Antibody variants against NusA

The target is the probable transcription termination protein NusA of Halococcus morrhuae.

Target sequence: MRVTLSDTALRHIALFEDVTGASAVDCLVDDDRVCFLVATGEMSDAIGPDGTTVEQVEERLDKRVSLVENADTAELFVANALAPAVVHNVTISENASTVAYAEVDRADTGVAIGRDGETIETARRLAERQFDIDDIELA

Starting Fv, with each chain numbered sequentially: VH: EVQLVQSGAEVKKPGSSVKVSCKASGYTFSRYNIGWVRQAPGQGLEWMGYIIPSLGRTRYAQKFQGRVTITADESTTTAYMELSGLTSDDTAVYYCAREYYGSGFDYWGQGTTVTVSS VL: EIVLTQSPDFQSVTPKEKVTITCRASQQIGAYLHWYQQKPDQPPKLLIKWAWESISGVPSRFSGSGSGTDFTLTINGLEAEDAGTYYCQQAAETPHTFGPGTKVDIK

This is the structural model for those sequences.
């Protein structure tokens, strides 16, 4: 494991892996939602036919579930975390802090931010945990 | 095959300590938690605590906090449970069991009977 | 800490009949509930995890259901070897408490 996981996160991952057959490498747990960082190439297993598999996870957890696909590079990772928003480019600036500048299609700025900022905040948390990225800015 | 083999039965005096061992084999020791559960004669199962061997992370039931110490030695794939300040209320069968991060205890040791009497 | 109750405490059942055991949690635990069988002088055996997820090697007559606070273990067509005591366990928060058990005897 690349990050330290809480006991709660470990239990959620165990349930997720049992139900979906996909692997999770990280898990963010909030009061009303859970986000799984899914191993690269395993998103279709996690989602299942017509989303039925991830719906079973939501039912078992009694929480909304979001999925982000893992990536080997910080740039692809940030783009994945902002999906389904169209991301044209990601530039990593390493000055006093490390900031990812994501060039998002103008029509998709709201999608990239998400309801109550949930998408961008989740992306920031995962990027910090996985790549030590301090912030994500939409350009 | 997965096996958990525990140390033998013990007879202890009140106020002493007991240390029960649990030797694991047949799987990757660091991938699973080891939990400890006891059962007094004619009674139900009582969760005591667990260890995550790869992290050295322990969690104990409040009832045992301060009296129980759970440890693991990855080089010998052995977990230990030590209970101090024994009273007659601690007379029970003590089990070790493994689980994948709270997914249920899928394999159990054979149990270790601890009898506390004067 | 989360308290689990089980009902009934004891039942004597004719072979091939359906057995139903309930477990109730003192607070919401989602699907973080496991079921165990224990025969005399043996360690417990895991039957069902995550409220209703099956375990390889456990007969299909065993099934679980429920979520939140109310859970059920069902044995569809009791066999003689199923006599024993059944425990639920919650894993939503430490301590991972067990229910008091339900003893099932063969009539």
């Amino acid at each position: 494991m690349r990050v330290t996981l809480s006991d709660t996160a470990l239990r959620h991952i165990a349930l997720f892996e049992d139900v979906t057959g996909a692997s999770a490498v990280d898990c963010l747990v909030d009061d009303d939602r859970v986000c799984f960082l899914v191993a690269t190439g395993e998103m279709s297993d996690a989602i299942g036919p017509d989303g039925t598999t991830v719906e079973q996870v939501e039912e078992r957890l009694d929480k909304r579930v979001s999925l982000v696909e893992n990536a080997d590079t910080a740039e692809l990772f940030v783009a994945n975390a902002l999906a389904p928003a169209v991301v044209h480019n990601v530039t990593i600036s390493e000055n006093a802090s490390t900031v990812a500048y994501a060039e998002v299609d103008r029509a998709d700025t709201g999608v990239a931010i998400g309801r109550d900022g949930e998408t961008i905040e989740t992306a920031r948390r995962l990027a910090e945990r996985q790549f030590d990225i301090d912030d994500i800015e939409l350009a | 095959e997965v096996q958990l083999v525990q140390s033998g039965a013990e007879v202890k005096k009140p106020g002493s300590s007991v240390k029960v061992s649990c030797k694991a084999s047949g799987y990757t020791f660091s991938r699973y938690n080891i939990g400890w559960v006891r059962q007094a004669p004619g009674q139900g199962l009582e969760w005591m605590g667990y260890i995550i061997p790869s992290l050295g992370r322990t969690r104990y039931a409040q009832k045992f906090q301060g009296r129980v110490t759970i440890t693991a030695d990855e080089s010998t794939t052995t977990a230990y449970m030590e209970l101090s300040g024994l009273t007659s209320d601690d007379t029970a069968v003590y089990y070790c069991a493994r689980e994948y991060y709270g997914s249920g205890f899928d394999y159990w040791g054979q149990g270790t009977t601890v009898t506390v009497s004067s | 800490e989360i308290v689990l109750t089980q009902s009934p405490d004891f039942q004597s059942v004719t072979p091939k009949e359906k057995v139903t055991i309930t477990c109730r949690a003192s607070q919401q635990i989602g699907a973080y509930l496991h079921w165990y069988q224990q025969k005399p002088d043996q360690p417990p055996k895991l039957l069902i995890k995550w409220a209703w997820e099956s375990i390889s090697g456990v007969p299909s007559r065993f099934s679980g259901s429920g979520s939140g606070t109310d859970f059920t273990l069902t044995i569809n067509g009791l066999e003689a070897e199923d006599a024993g005591t059944y425990y639920c366990q919650q894993a939503a928060e430490t301590p991972h408490t067990f229910g008091p058990g339900t003893k099932v005897d063969i009539k």

The structures and binding effects described here may be plausible, but all are computed and none is measured.

1. What happens when the starting design takes VH Y50H and VL Q28Y? Prediction: The mutant is less likely to bind, by the model. A smaller, more polar ring enters CDR-H2, and an aromatic ring replaces an amide in CDR-L1. Neither design is placed reliably on NusA, so contacts cannot explain the difference. The start remains the parent sequence.

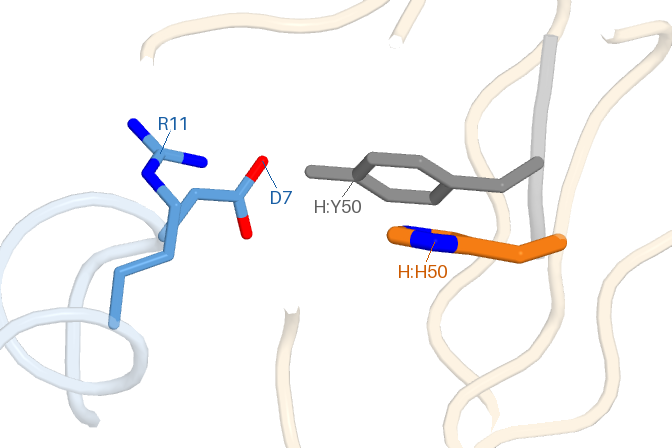
VH Y50H near target Asp7 and Arg11, with the old side chain in gray, the new one in orange and target residues in blue. The close-ups each come from a single predicted structure, whose polar contacts are dashed; a bond that most other predictions lack is treated as absent in the text.

2. How do VH G102W, VL Q28A and VL A91T fare together? Prediction: They are predicted to be harmful. They add bulk to CDR-H3 and CDR-L3 while trimming CDR-L1. Again the model finds no dependable binding arrangement from which to read a cause, and none of them is kept.

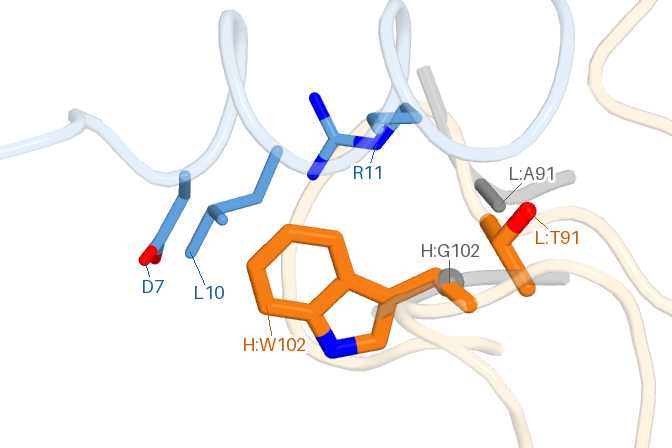
VH G102W and VL A91T with target Asp7, Leu10 and Arg11.

3. What follows from VL Q28R, A91S and A92Y? Prediction: This set is predicted to boost binding greatly, and the mutant becomes the parent sequence. A well-defined complex now appears. In CDR-L1, VL Arg28 forms a salt bridge with Asp62 in a target loop, which a neutral glutamine could not do. In CDR-L3, VL Ser91 and Tyr92 hydrogen bond through their backbones to Arg11 on a target helix, so their side chains may help by shaping the loop. No single substitution can be given the credit.

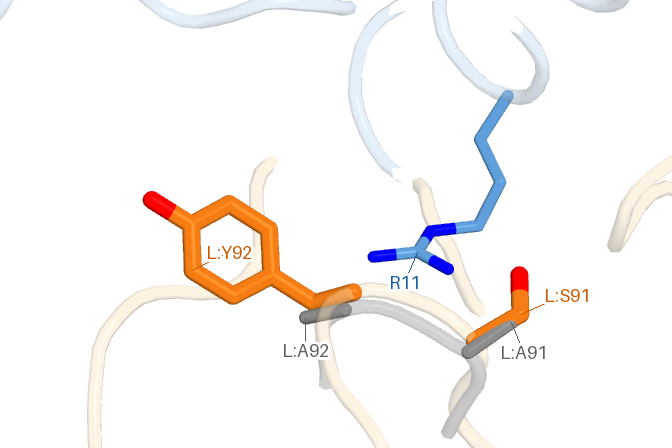
VL A92Y and A91S beside target Arg11.

4. What does VL A31N do? Prediction: It is predicted to be severely damaging. In CDR-L1, VL Ala31 rests against target Arg60, and their backbones share a hydrogen bond. With asparagine, the model no longer settles on a complex. Perhaps the larger amide fits poorly where the main chains come so close, and offers nothing in return. Alanine stays.

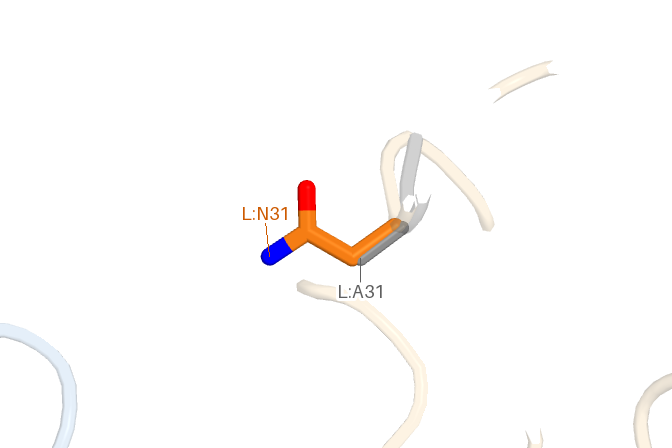
VL A31N, with the parent binder laid onto the mutant's pose and no target residue drawn.

5. What is the effect of VL S91A with VL T94K? Prediction: By the model, binding becomes far less likely. In the parent sequence, the VL Ser91 backbone bonds to target Arg11 and VL Thr94 only grazes it, whereas the mutant has no reliable placement. A lysine near that arginine may be repelled, or losing the serine may alter CDR-L3. The effects cannot be separated, and both substitutions are dropped.

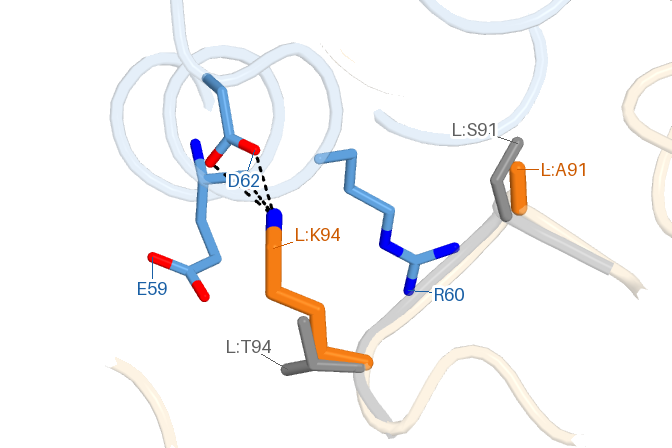
VL T94K and S91A with target Glu59, Arg60 and Asp62, the parent binder overlaid on the mutant's pose.

6. How does the charge reversal VL E53R turn out? Prediction: It is predicted to diminish binding. VL Glu53 in CDR-L2 lies near the like charge of target Asp18, and arginine replaces that pairing with a salt bridge and a hydrogen bond to the Asp18 backbone. Elsewhere, however, VH Tyr100 and VL Trp50 lose their hydrogen bonds to target Glu17 and Asp18 respectively, and VL Tyr32 stops packing against target His12. These losses seem to outweigh the local gain, and glutamate is retained.

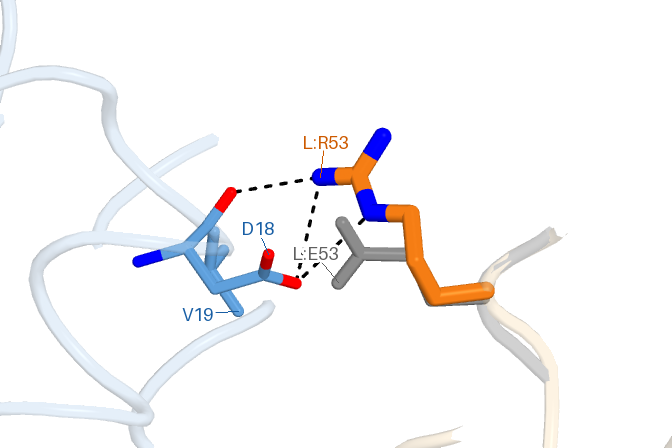
VL E53R with target Asp18 and Val19.

7. What comes of VL A31E? Prediction: The substitution is predicted to be harmful and is not kept. VL Glu31 preserves alanine's backbone hydrogen bond and packing with target Arg60 and adds a salt bridge to it. Further contacts form with target Arg11 and Arg60, while VL Trp50 loses its hydrogen bond to target Asp18. The contacts do not readily explain the decline, though the charge pair may only partly repay the cost of a larger side chain.

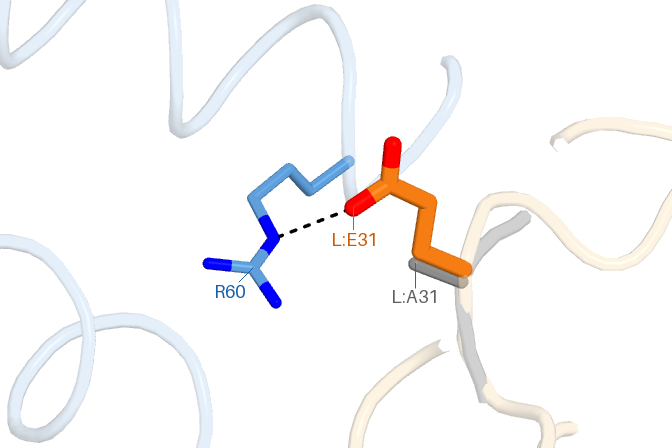
VL A31E beside target Arg60.

8. And what of VL A31S? Prediction: Serine is predicted to be advantageous, and it joins the parent sequence. It holds target Arg60 just as alanine does, and VL Glu53 now forms a salt bridge with that arginine. A small polar side chain plausibly preserves the close backbone approach while leaving room for this neighboring pair.

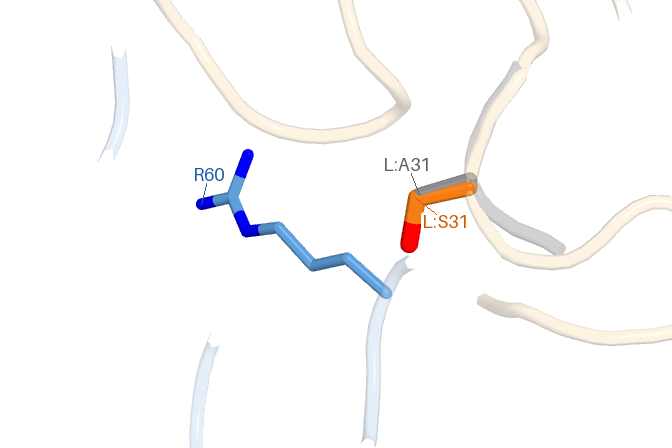
VL A31S beside target Arg60.

9. How does VH R57F affect the design? Prediction: It is predicted to be tolerated, with about no change. In CDR-H2, VH Arg57 makes a salt bridge with target Asp7 and a hydrogen bond to the backbone of target Leu5. Phenylalanine instead lies against Asp7, as VH Ile52 now does, while VL Tyr32 loses its packing with target Arg11. The new packing appears to offset the losses. With no clear gain, the parent sequence keeps arginine.

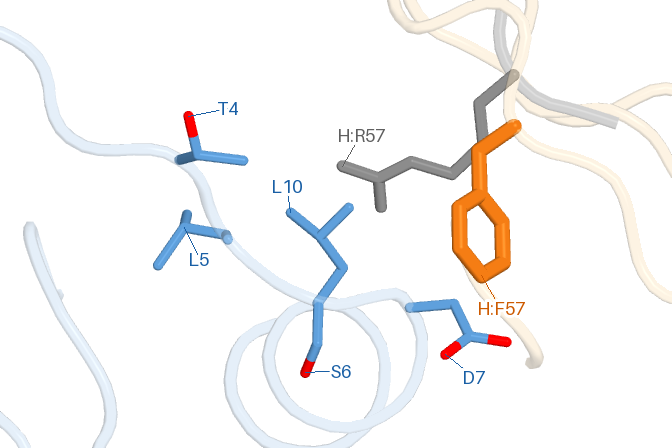
VH R57F with target Thr4, Leu5, Ser6, Asp7 and Leu10.

10. What happens with VH Y50H plus VL S31L? Prediction: The pair is predicted to diminish binding sharply. In the parent sequence, VH Tyr50 hydrogen bonds to target Asp7 and Arg11, and VL Ser31 sits against target Arg60. The mutant cannot be positioned with confidence. Histidine may lack tyrosine's reach, and leucine may crowd a site suited to small residues. Either could be responsible, and neither is carried forward.

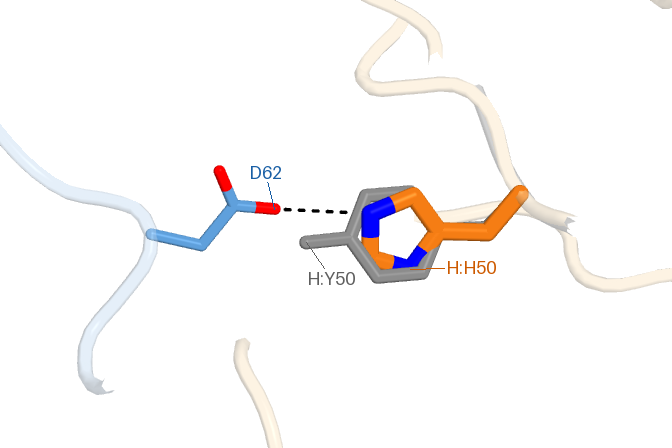
VH Y50H with target Asp62, the parent binder overlaid on the mutant's pose.

11. What results from VL W50Y with VL H96Y? Prediction: This mutant is more likely to bind, by the model, and becomes the parent sequence. In CDR-L2, VL Tyr50 keeps tryptophan's packing against target Leu15 and Asp18, gives up target Ala14, and gains a hydrogen bond from its backbone to target Arg60. In CDR-L3, VL Tyr96 still lies against target Arg11 but lacks histidine's hydrogen bond, while VL Tyr32 gains one to the Arg11 backbone. The rings may fit the helix better, though each substitution's share is unknown.

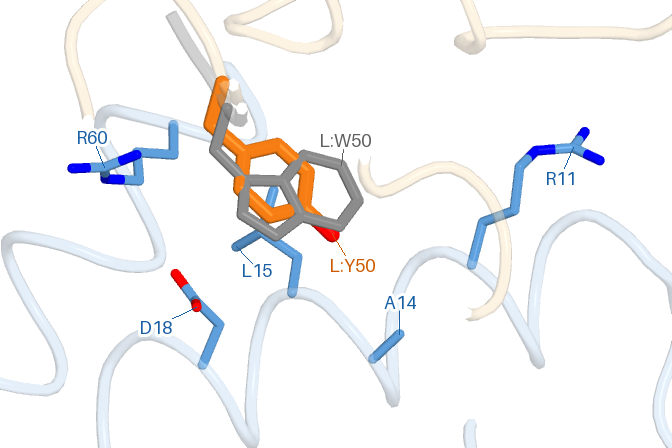
VL W50Y with target Arg11, Ala14, Leu15, Asp18 and Arg60.

12. What does removing a hydroxyl through VL Y50F do? Prediction: It is predicted to be harmless, with no clear benefit. Phenylalanine reproduces tyrosine's packing against target Leu15 and Asp18 and its backbone bond to target Arg60, and VL Trp52 picks up contact with target Gln56. This suggests that the hydroxyl contributes little. The parent sequence keeps tyrosine.

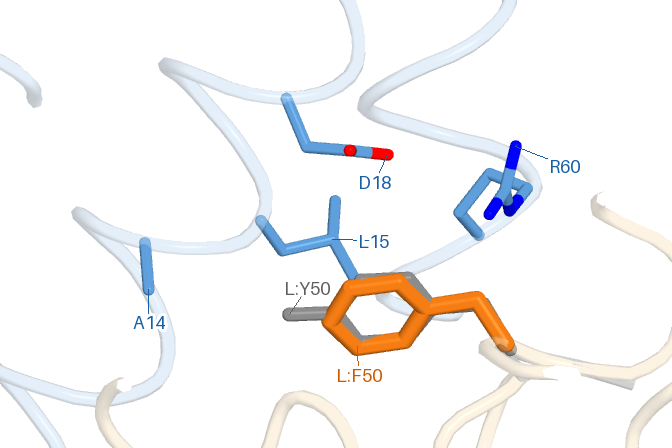
VL Y50F with target Ala14, Leu15, Asp18 and Arg60.

13. How does a mutant with VH G102L, VL R28N and VL S91D fare? Prediction: The combination is predicted to be highly damaging, and no trustworthy complex remains. Asparagine cannot supply the salt bridge from VL Arg28 to target Asp62. Leucine adds bulk where VH Gly102 just brushes target Arg11, and aspartate adds charge where the VL Ser91 backbone bonds to that arginine. Any of these might contribute, and all are discarded.

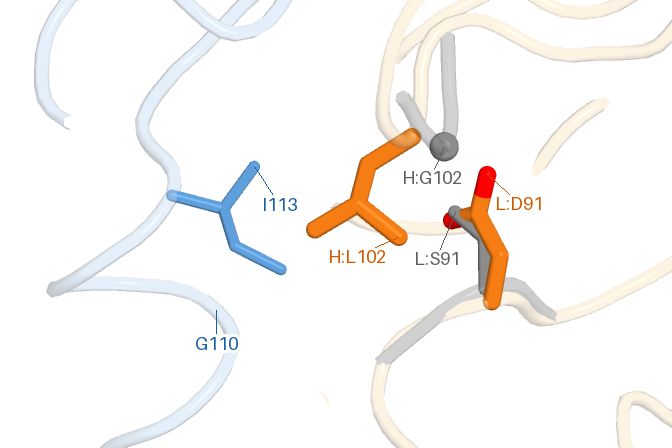
VH G102L and VL S91D with target Gly110 and Ile113, the parent binder overlaid on the mutant's pose.

14. What is the effect of VL Y96Q? Prediction: Glutamine is predicted to diminish binding, so tyrosine stays. VL Tyr96 packs against target Arg11, whereas glutamine makes no lasting contact with NusA. VL Thr94 gains a hydrogen bond to Arg11, but this apparently cannot replace a ring lying against the arginine.

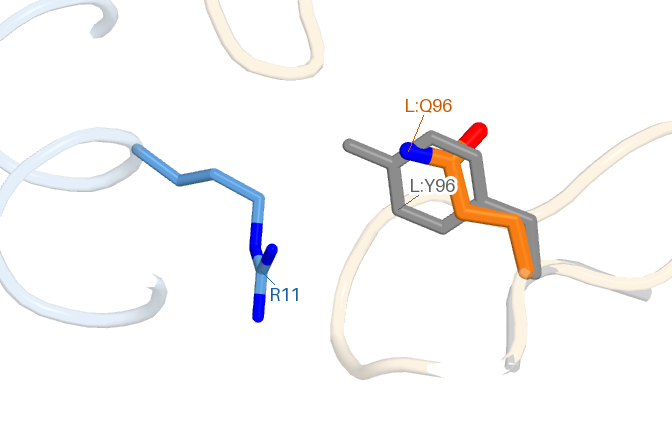
VL Y96Q beside target Arg11.

The best design overall is mutant 11, which carries VL Q28R, A31S, W50Y, A91S, A92Y and H96Y with VH unchanged. Its interface is modelled with confidence, and it is predicted to be far more likely to bind than the start.

Final sequence: VH: EVQLVQSGAEVKKPGSSVKVSCKASGYTFSRYNIGWVRQAPGQGLEWMGYIIPSLGRTRYAQKFQGRVTITADESTTTAYMELSGLTSDDTAVYYCAREYYGSGFDYWGQGTTVTVSS VL: EIVLTQSPDFQSVTPKEKVTITCRASQRIGSYLHWYQQKPDQPPKLLIKYAWESISGVPSRFSGSGSGTDFTLTINGLEAEDAGTYYCQQSYETPYTFGPGTKVDIK

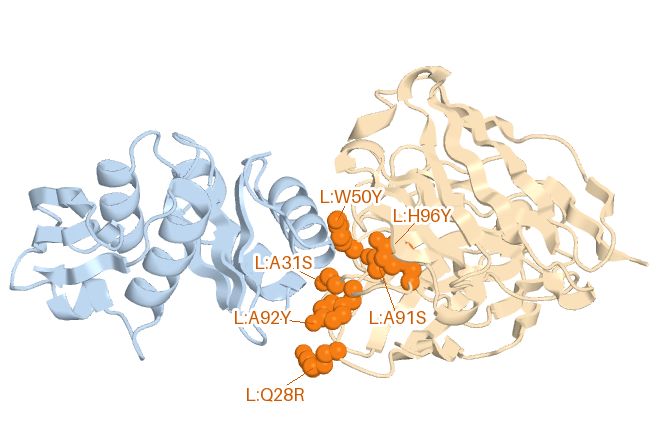
The whole final complex, with the target in pale blue, the binder in pale orange and side chains that differ from the start as orange spheres.

The predictions favor a binder that surrounds target Arg11 with rings and hydrogen bonds. VL Tyr32 and Tyr96 pack against it, while VH Tyr50 and the backbones of VL Ser91 and Tyr92 bond to it. Aromatic side chains also suit the neighboring helix surface: VH Tyr101 meets target Leu10, VH Tyr100 meets Ala14 and Glu17, and tyrosine or phenylalanine at VL position 50 covers Leu15 and Asp18.

The target's aspartates take basic partners, with VL Arg28 at Asp62, VL Lys49 at Asp18, and VH Arg57 and Arg59 at Asp7, although phenylalanine serves about equally at VH position 57. Target Arg60 is best met by a small residue at VL position 31, preferably serine, supported by VL Trp52 and Glu53.

The predictions disfavor larger side chains at VL position 31, arginine at VL position 53, and glutamine in place of the ring at VL position 96. Added bulk at VH position 102 and new charges in CDR-L3 are also suspect, though they appear only alongside other substitutions. A new salt bridge is not enough by itself to improve predicted binding, and has to be weighed against the fit of the whole interface.